Interviewer: What is the target, and what does its site look like?

Designer: It is a DUF4142 domain-containing protein from Agriterribacter; the DUF label marks a domain of unknown function. The structures and binding effects discussed here are all computed estimates, and only experiments could confirm them.

Target sequence: MESKLSILITIVIAFTSCNNNPGKDIAEKADSANTANYDDNLKQDAAPVDKKSADFLVNAVSGGMTEMQLAKLAKEKAISRNVKDYADMIVNDHGVLNDQLQAISSGLHVVLKPPPNEEMQTKLQLLNKHKAKDFDKDFLDMMVKGHEKTIQLFEHASKDVNNAEVKTLIDNALPQLNKHLDSARVLKKMYK

Designer: The site is mostly helical. One target helix offers a greasy stripe, I7, L8, I11, V12 and F15, with K4 at its edge. Another carries M65, Q69, K72, L73, K75 and E76, so it mixes oily and charged surface. Beside them lie S106 and G107, then a loop running from H109 through V111 and L112 to P114 and P115.

Interviewer: And the binder at the outset?

Designer: It is a minibinder of 63 residues that meets the target with two helices.

Starting binder: MLSKEQKEMEIKDLKEAIKKFEKVYEKFIEAIKKGSSTRKIKVLFYSLLNIGYQIAFILSLLL

The two are predicted to dock like this:
């Protein structure tokens, strides 16, 4: 377990790090290992995914992770039971959708990125600062705006992407995303 | 800052992600040893990278 975790940490650090230190000798040995793995029984295929499909997958996962983290906070801190139940639905449904997006991305050799930490942290900080009544209202406002943005992303990508598997995922997800938006709008009206 | 309950939830998610990583890692090693197709090996490699980003994300929440 420790060696597998150490390998994981090393891979993630190397992937996400902007290293200005001269570790060139180590990087060259890693590149040689990757080249050996590439040559070992590797059959060259053209990259299977268009740029629009890849950009969609990265953006969709990032947005979904942000909304999932906001909803996790709301499960704990929301005052209204209906808002807590809505948040629970968001966590579960976006968890499934993100798993589907990750599976397609892996099959298409798309590298996913962590969400923008700063934007998500700003939204979490805003929600954490609010007192009880303001929390529910601001969370629902974030859910409405976030789902409007996500639906627009999915609708545009449905027309723009050239990959049939990605298009099918988008078309299957849109009814659920619209249900999430409609539910958030109904709950938000209780706070006008 | 995460509450105690939020930290427990993220630790649970972290354990699940590490478990997924271990399963995919074993499949990746087995595929290499078997001489599986390049396509299968690449899918497993990208799965490890994408689970790895998930683990890194959860770790960043716990810092």
């Amino acid at each position: 377990m420790e060696s597998k975790l150490s390998i994981l940490i090393t891979i993630v650090i190397a992937f996400t790090s902007c290293n200005n230190n001269p570790g060139k000798d180590i990087a060259e040995k890693a590149d040689s290992a990757n080249t050996a793995n590439y040559d070992d029984n590797l059959k060259q295929d053209a990259a299977p995914v268009d740029k629009k499909s890849a950009d969609f997958l990265v953006n969709a996962v990032s947005g979904g992770m942000t909304e999932m983290q906001l909803a996790k906070l709301a499960k704990e801190k929301a005052i209204s039971r209906n808002v807590k139940d809505y948040a629970d639905m968001i966590v579960n449904d976006h968890g499934v959708l993100n798993d589907q997006l990750q599976a397609i991305s892996s099959g298409l050799h798309v590298v996913l990125k962590p969400p923008p930490n700063e934007e998500m942290q700003t939204k979490l900080q805003l929600l954490n600062k609010h007192k009880a009544k303001d929390f529910d209202k601001d969370f629902l406002d974030m859910m409405v705006k976030g789902h409007e943005k996500t639906i627009q992303l999915f609708e545009h990508a449905s027309k723009d992407v050239n990959n049939a598997e990605v298009k099918t995922l988008i078309d299957n997800a849109l009814p659920q995303l619209n249900k999430h938006l409609d539910s958030a709008r109904v709950l938000k009206k209780m706070y006008k | 800052m995460l509450s105690k309950e939020q930290k427990e939830m993220e630790i649970k998610d972290l354990k699940e992600a590490i478990k997924k990583f271990e399963k995919v890692y074993e499949k990746f090693i087995e595929a290499i040893k078997k001489g599986s197709s390049t396509r299968k090996i690449k899918v497993l490699f990208y799965s490890l990278l994408n689970i790895g980003y998930q683990i890194a994300f959860i770790l960043s929440l716990l810092l």

Interviewer: The first round makes one replacement in the binder's second helix, N50→I. How does it fare?

Designer: It is expected to be a weaker binder, so the starting design remains the running best. N50 hydrogen-bonds to the target's S106 and to the backbone of V110 and L112, and it also rests against L112. The model finds no placement for I50 that can be trusted. A likely reason is that isoleucine's side chain cannot hydrogen-bond at all.

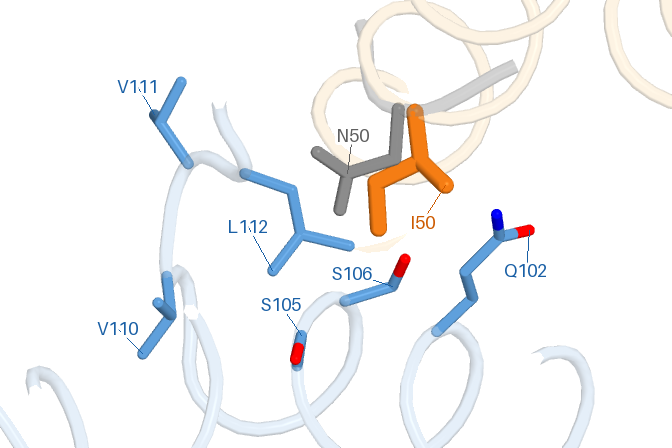
N50→I, with the old side chain in gray, the new one in orange, and target residues Q102, S105, S106, V110, V111 and L112 in blue. Throughout, dashed lines are the polar contacts of just the one model drawn; some don't hold up in repeat predictions, and the text doesn't count them.

Interviewer: The next round pairs Q6→M in the first helix with S47→G in the second. What happens?

Designer: The pair is predicted to be beneficial and becomes the running best. Q6 lies against the target's E76, whereas M6 sits against L73. Residue 47 has only slight contact with S106 either way. Elsewhere, the binder's F21 gains contact with I11, and Y25 with I7. Oily methionine plausibly suits L73 better than polar glutamine does, though this round alone cannot divide the credit.

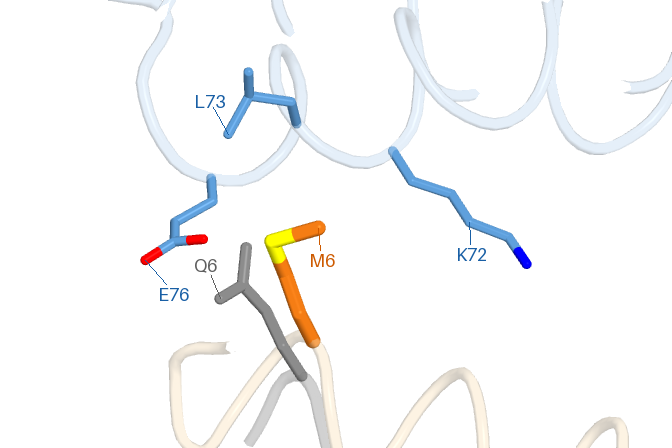
Q6→M, shown with target residues K72, L73 and E76.

Interviewer: Now Y46→R, in the second helix. What does arginine do there?

Designer: It looks harmful, by a wide margin, and is not kept. Y46 hydrogen-bonds to the target's N37 and nestles against S106, H109 and V111. No dependable position emerges for R46. Arginine gives up the aromatic ring, which probably matters on this surface.

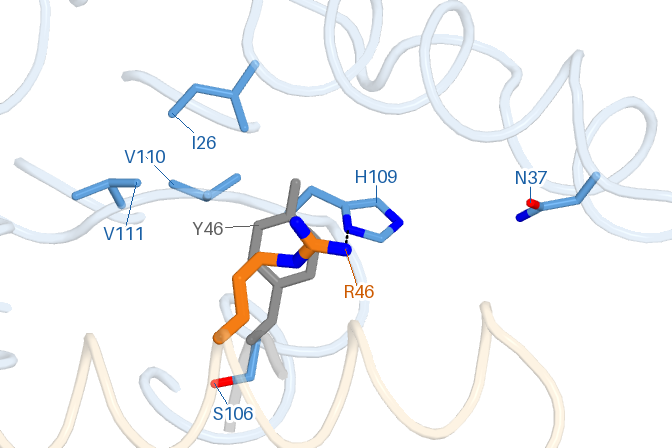
Y46→R, shown with target residues I26, N37, S106, H109, V110 and V111.

Interviewer: The same position again, this time Y46→N. Does a small, uncharged side chain change the picture?

Designer: It is still expected to be a weaker binder, though the drop is less severe than with arginine. The running best keeps Y46. The same contacts with N37, S106, H109 and V111 are at stake, and N46 has no reliable placement either. Asparagine is polar but much smaller than tyrosine and has no ring, so it probably cannot cover the same surface.

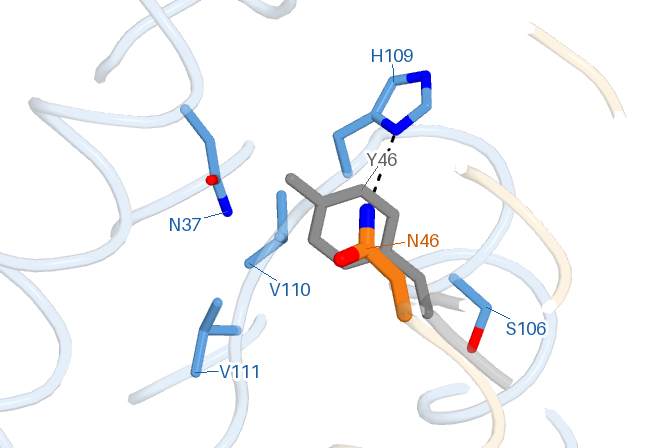
Y46→N, shown with target residues N37, S106, H109, V110 and V111.

Interviewer: Then F57→W, near the end of the second helix: one aromatic for another.

Designer: This one is predicted to be deleterious, and F57 stays. F57 touches the target's M65, Q69, P115 and M120. W57 keeps M65, P115 and M120, gains P114 and loses Q69. The larger ring may fit less neatly here, but the contacts alone do not settle it.

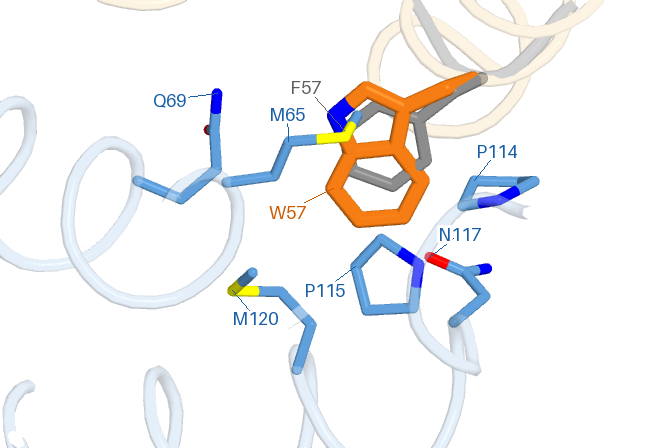
F57→W, shown with target residues M65, Q69, P114, P115, N117 and M120.

Interviewer: In the first helix, D13→Q removes a charge. What is the effect?

Designer: A large loss: the variant is expected to be a much weaker binder, and the running best is unchanged. D13 forms a salt bridge with the target's K72. Q13 is similar in character but neutral, so it cannot replace that bridge, and its position is not predicted with confidence.

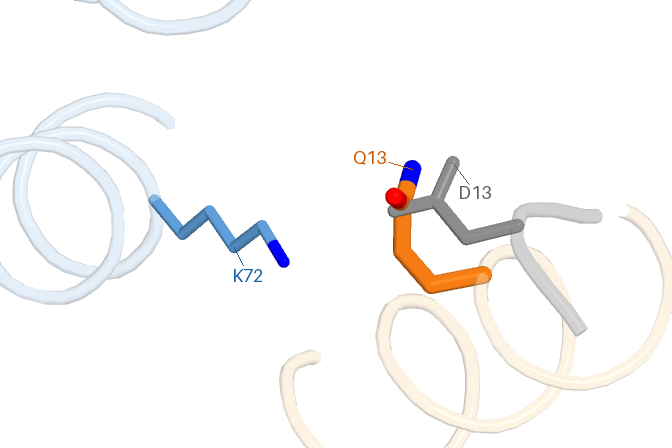
D13→Q, shown with target residue K72.

Interviewer: M9→D puts a negative charge near two target lysines. Does that pay?

Designer: No, it is predicted to be harmful, and M9 is retained. M9 lies along K72 and K75. An acid beside two lysines sounds attractive, yet the model gives D9 no trustworthy placement. Perhaps the short, charged side chain cannot replace the broad oily contact of methionine.

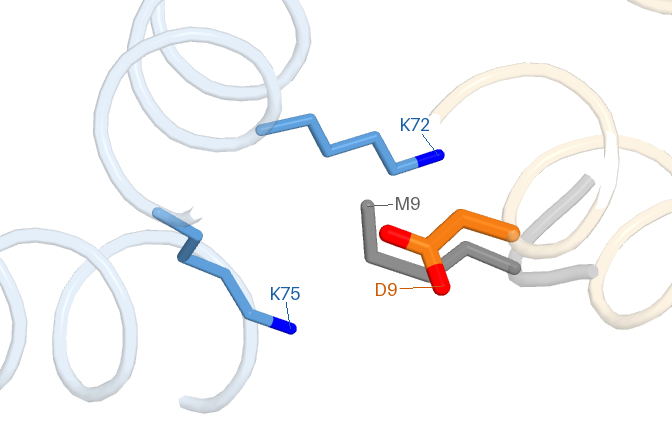
M9→D, shown with target residues K72 and K75.

Interviewer: Two lysines arrive together next: E16→K in the first helix and V43→K in the second.

Designer: The pair is predicted to be neutral, so it is not carried forward. Residue 16 has no lasting contact with the target before or after. At 43, both valine and lysine rest against G107. N50 loses its hydrogen bond to S106, while E5 gains contact with E76. With so little changing at the two positions themselves, a flat result is unsurprising.

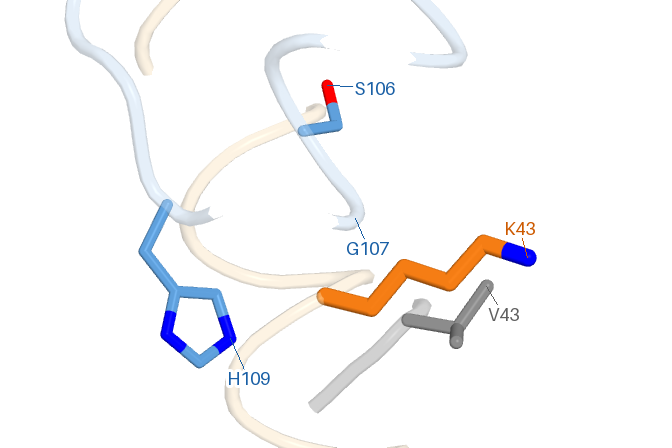
V43→K, shown with target residues S106, G107 and H109.

Interviewer: E10→N, in the first helix, takes away another negative charge. How does it compare with the running best?

Designer: It is expected to be a stronger binder and becomes the running best. E10 has a salt bridge with the target's K72; N10 instead hydrogen-bonds to both Q69 and K72. M6 also gains contact with Q69 and K72, although Y25 loses K4. Asparagine's uncharged polarity probably suits a spot shared by a glutamine and a lysine.

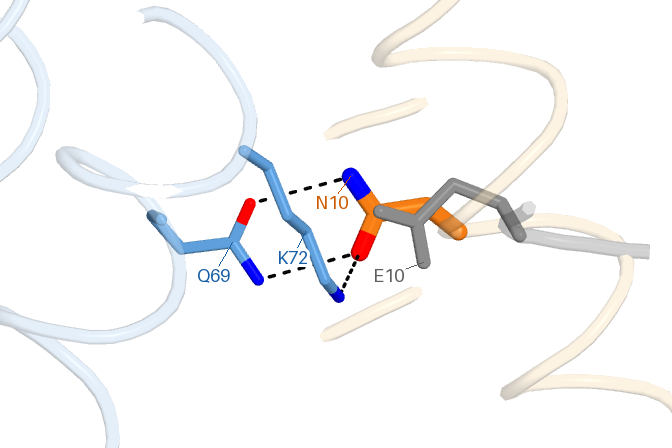
E10→N, shown with target residues Q69 and K72.

Interviewer: Position 10 changes again, N10→H, together with I55→L in the second helix.

Designer: Together they are predicted to be strongly deleterious, and the running best keeps N10 and I55. N10's hydrogen bonds to Q69 and K72 vanish, leaving H10 with only marginal contact with Q69 and L124. L55 actually gains contact with L8. S3 and E5, near the start of the binder, lose their contacts with E76. The lost hydrogen bonds may contribute, but the two replacements are not separated.

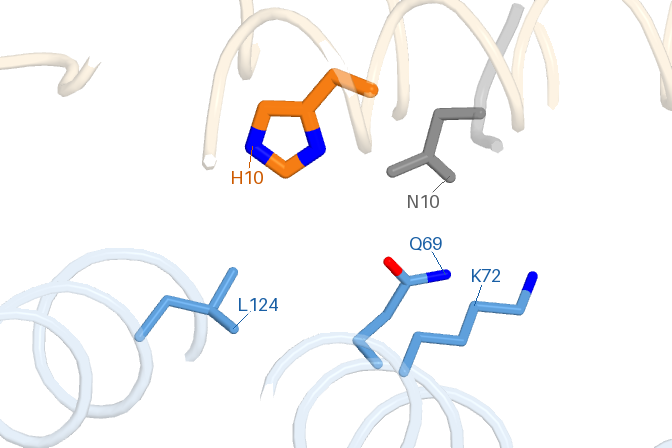
N10→H, shown with target residues Q69, K72 and L124.

Interviewer: Another pair follows: M6→L in the first helix and Y46→F in the second.

Designer: They are expected to make a weaker binder, so neither is adopted. M6 touches Q69, K72, L73 and L124, while L6 keeps only K72 and L73, with its backbone hydrogen-bonding to E76. F46 still covers S106, H109 and V111 but loses the hydrogen bond to N37, as phenylalanine has no hydroxyl. Either change could be responsible.

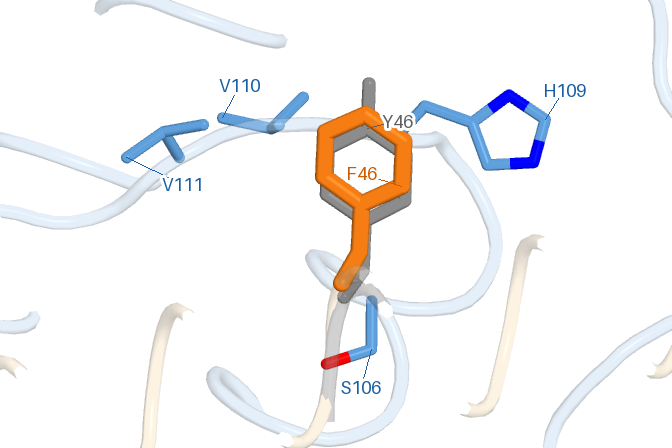
Y46→F, shown with target residues S106, H109, V110 and V111.

Interviewer: V43→T and Q54→Y, both in the second helix, come next. What do they do?

Designer: The combination is predicted to be helpful and becomes the running best. T43 stays against G107 and adds hydrogen bonds to H109 from both its side chain and its backbone. Q54 gives up a hydrogen bond to Q102, and Y54 lies against M65 instead. A polar group near H109 and an aromatic one near M65 both make chemical sense, but the gain belongs to the pair.

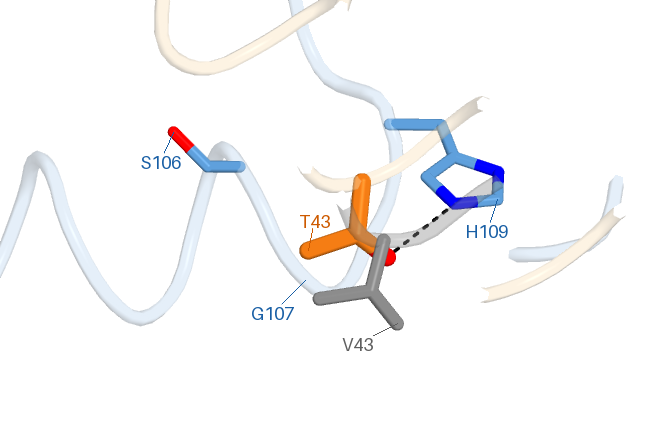
V43→T, shown with target residues S106, G107 and H109.

Interviewer: Y53→G strips a whole aromatic side chain from the second helix. What does that cost?

Designer: Nothing, by this estimate: it is predicted to be beneficial and joins the running best. Y53 lies against V111 and P114, while G53 makes only faint contact with I11, F15 and P114. N50 regains its hydrogen bond to S106. The contacts do not really explain the gain, though the bulky ring is evidently not essential here.

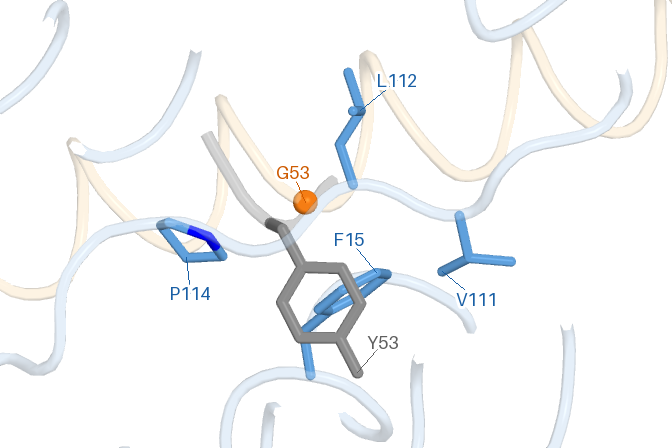
Y53→G, shown with target residues F15, V111, L112 and P114.

Interviewer: G47→S restores the original serine at that position. Does it matter?

Designer: It is predicted to be harmless but no improvement, so G47 stays. Both residues only graze S106. K20 loses its salt bridge with D99, while the backbone of M1 gains a hydrogen bond to N128. Such a small side chain at the margin probably has little influence.

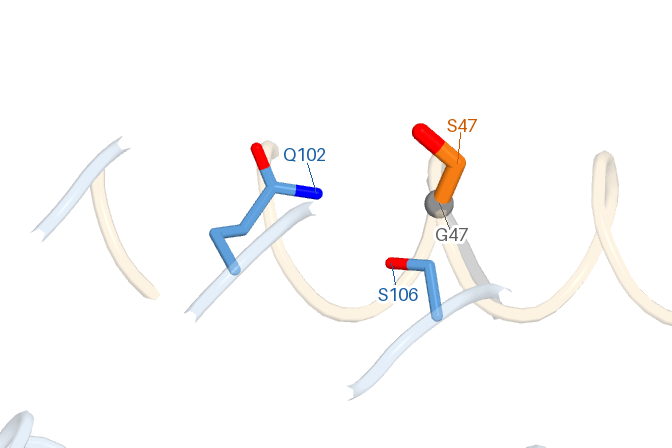
G47→S, shown with target residues Q102 and S106.

Interviewer: F57→W returns, now alongside L49→I, also in the second helix.

Designer: This round comes out level with the running best, which is left as it is. W57 keeps every contact F57 has here: M65, Q69, P114, P115 and M120. I49 shifts from I11 to V111, and M6 loses contact with Q69 and E76. Tryptophan seems tolerable in this setting, but offers no predicted advantage.

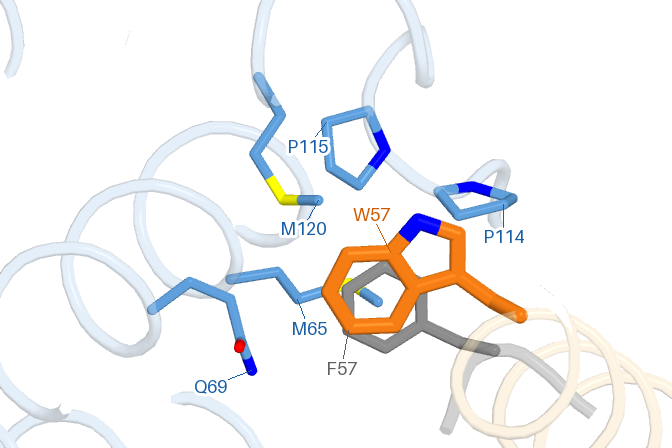
F57→W, shown with target residues M65, Q69, P114, P115 and M120.

Interviewer: So which design ends up best?

Designer: The one reached with Y53→G. It carries Q6→M, S47→G, E10→N, V43→T, Q54→Y and Y53→G, and is expected to be a far stronger binder than the starting design.

Best design: MLSKEMKEMNIKDLKEAIKKFEKVYEKFIEAIKKGSSTRKIKTLFYGLLNIGGYIAFILSLLL

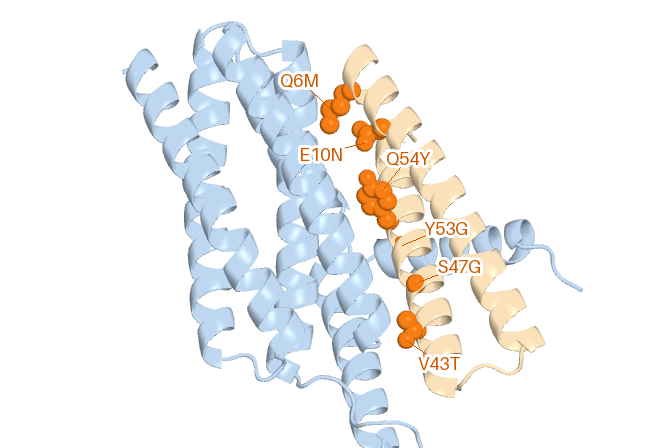
The whole complex, with the target in pale blue, the binder in pale orange, and the side chains that differ from the start as orange spheres.

Interviewer: What, then, does this target want from a binder?

Designer: In the first helix, the predictions favor an acid at 13 to pair with K72, and an oily, flexible methionine at 9 beside K72 and K75. Asparagine at 10 does better than glutamate, bonding to Q69 and K72. Methionine at 6 looks favorable too: it arrived with S47→G, but restoring the serine later changes little.

In the second helix, Y46 is the clearest anchor. Its ring covers S106, H109 and V111 while it also bonds to N37, and arginine and asparagine both fare worse; phenylalanine was tested only alongside M6→L. N50 should stay polar for S106 and the loop backbone. Phenylalanine suits 57, where tryptophan is never better. Threonine at 43 and tyrosine at 54 are promising as a pair, with their separate shares unknown.

Avoid neutralizing D13, putting an acid at 9, or placing an oily residue at 50. Be wary of histidine at 10, though that result is shared with I55→L. Positions 47 and 53 do not need bulk, so more contact is not automatically better.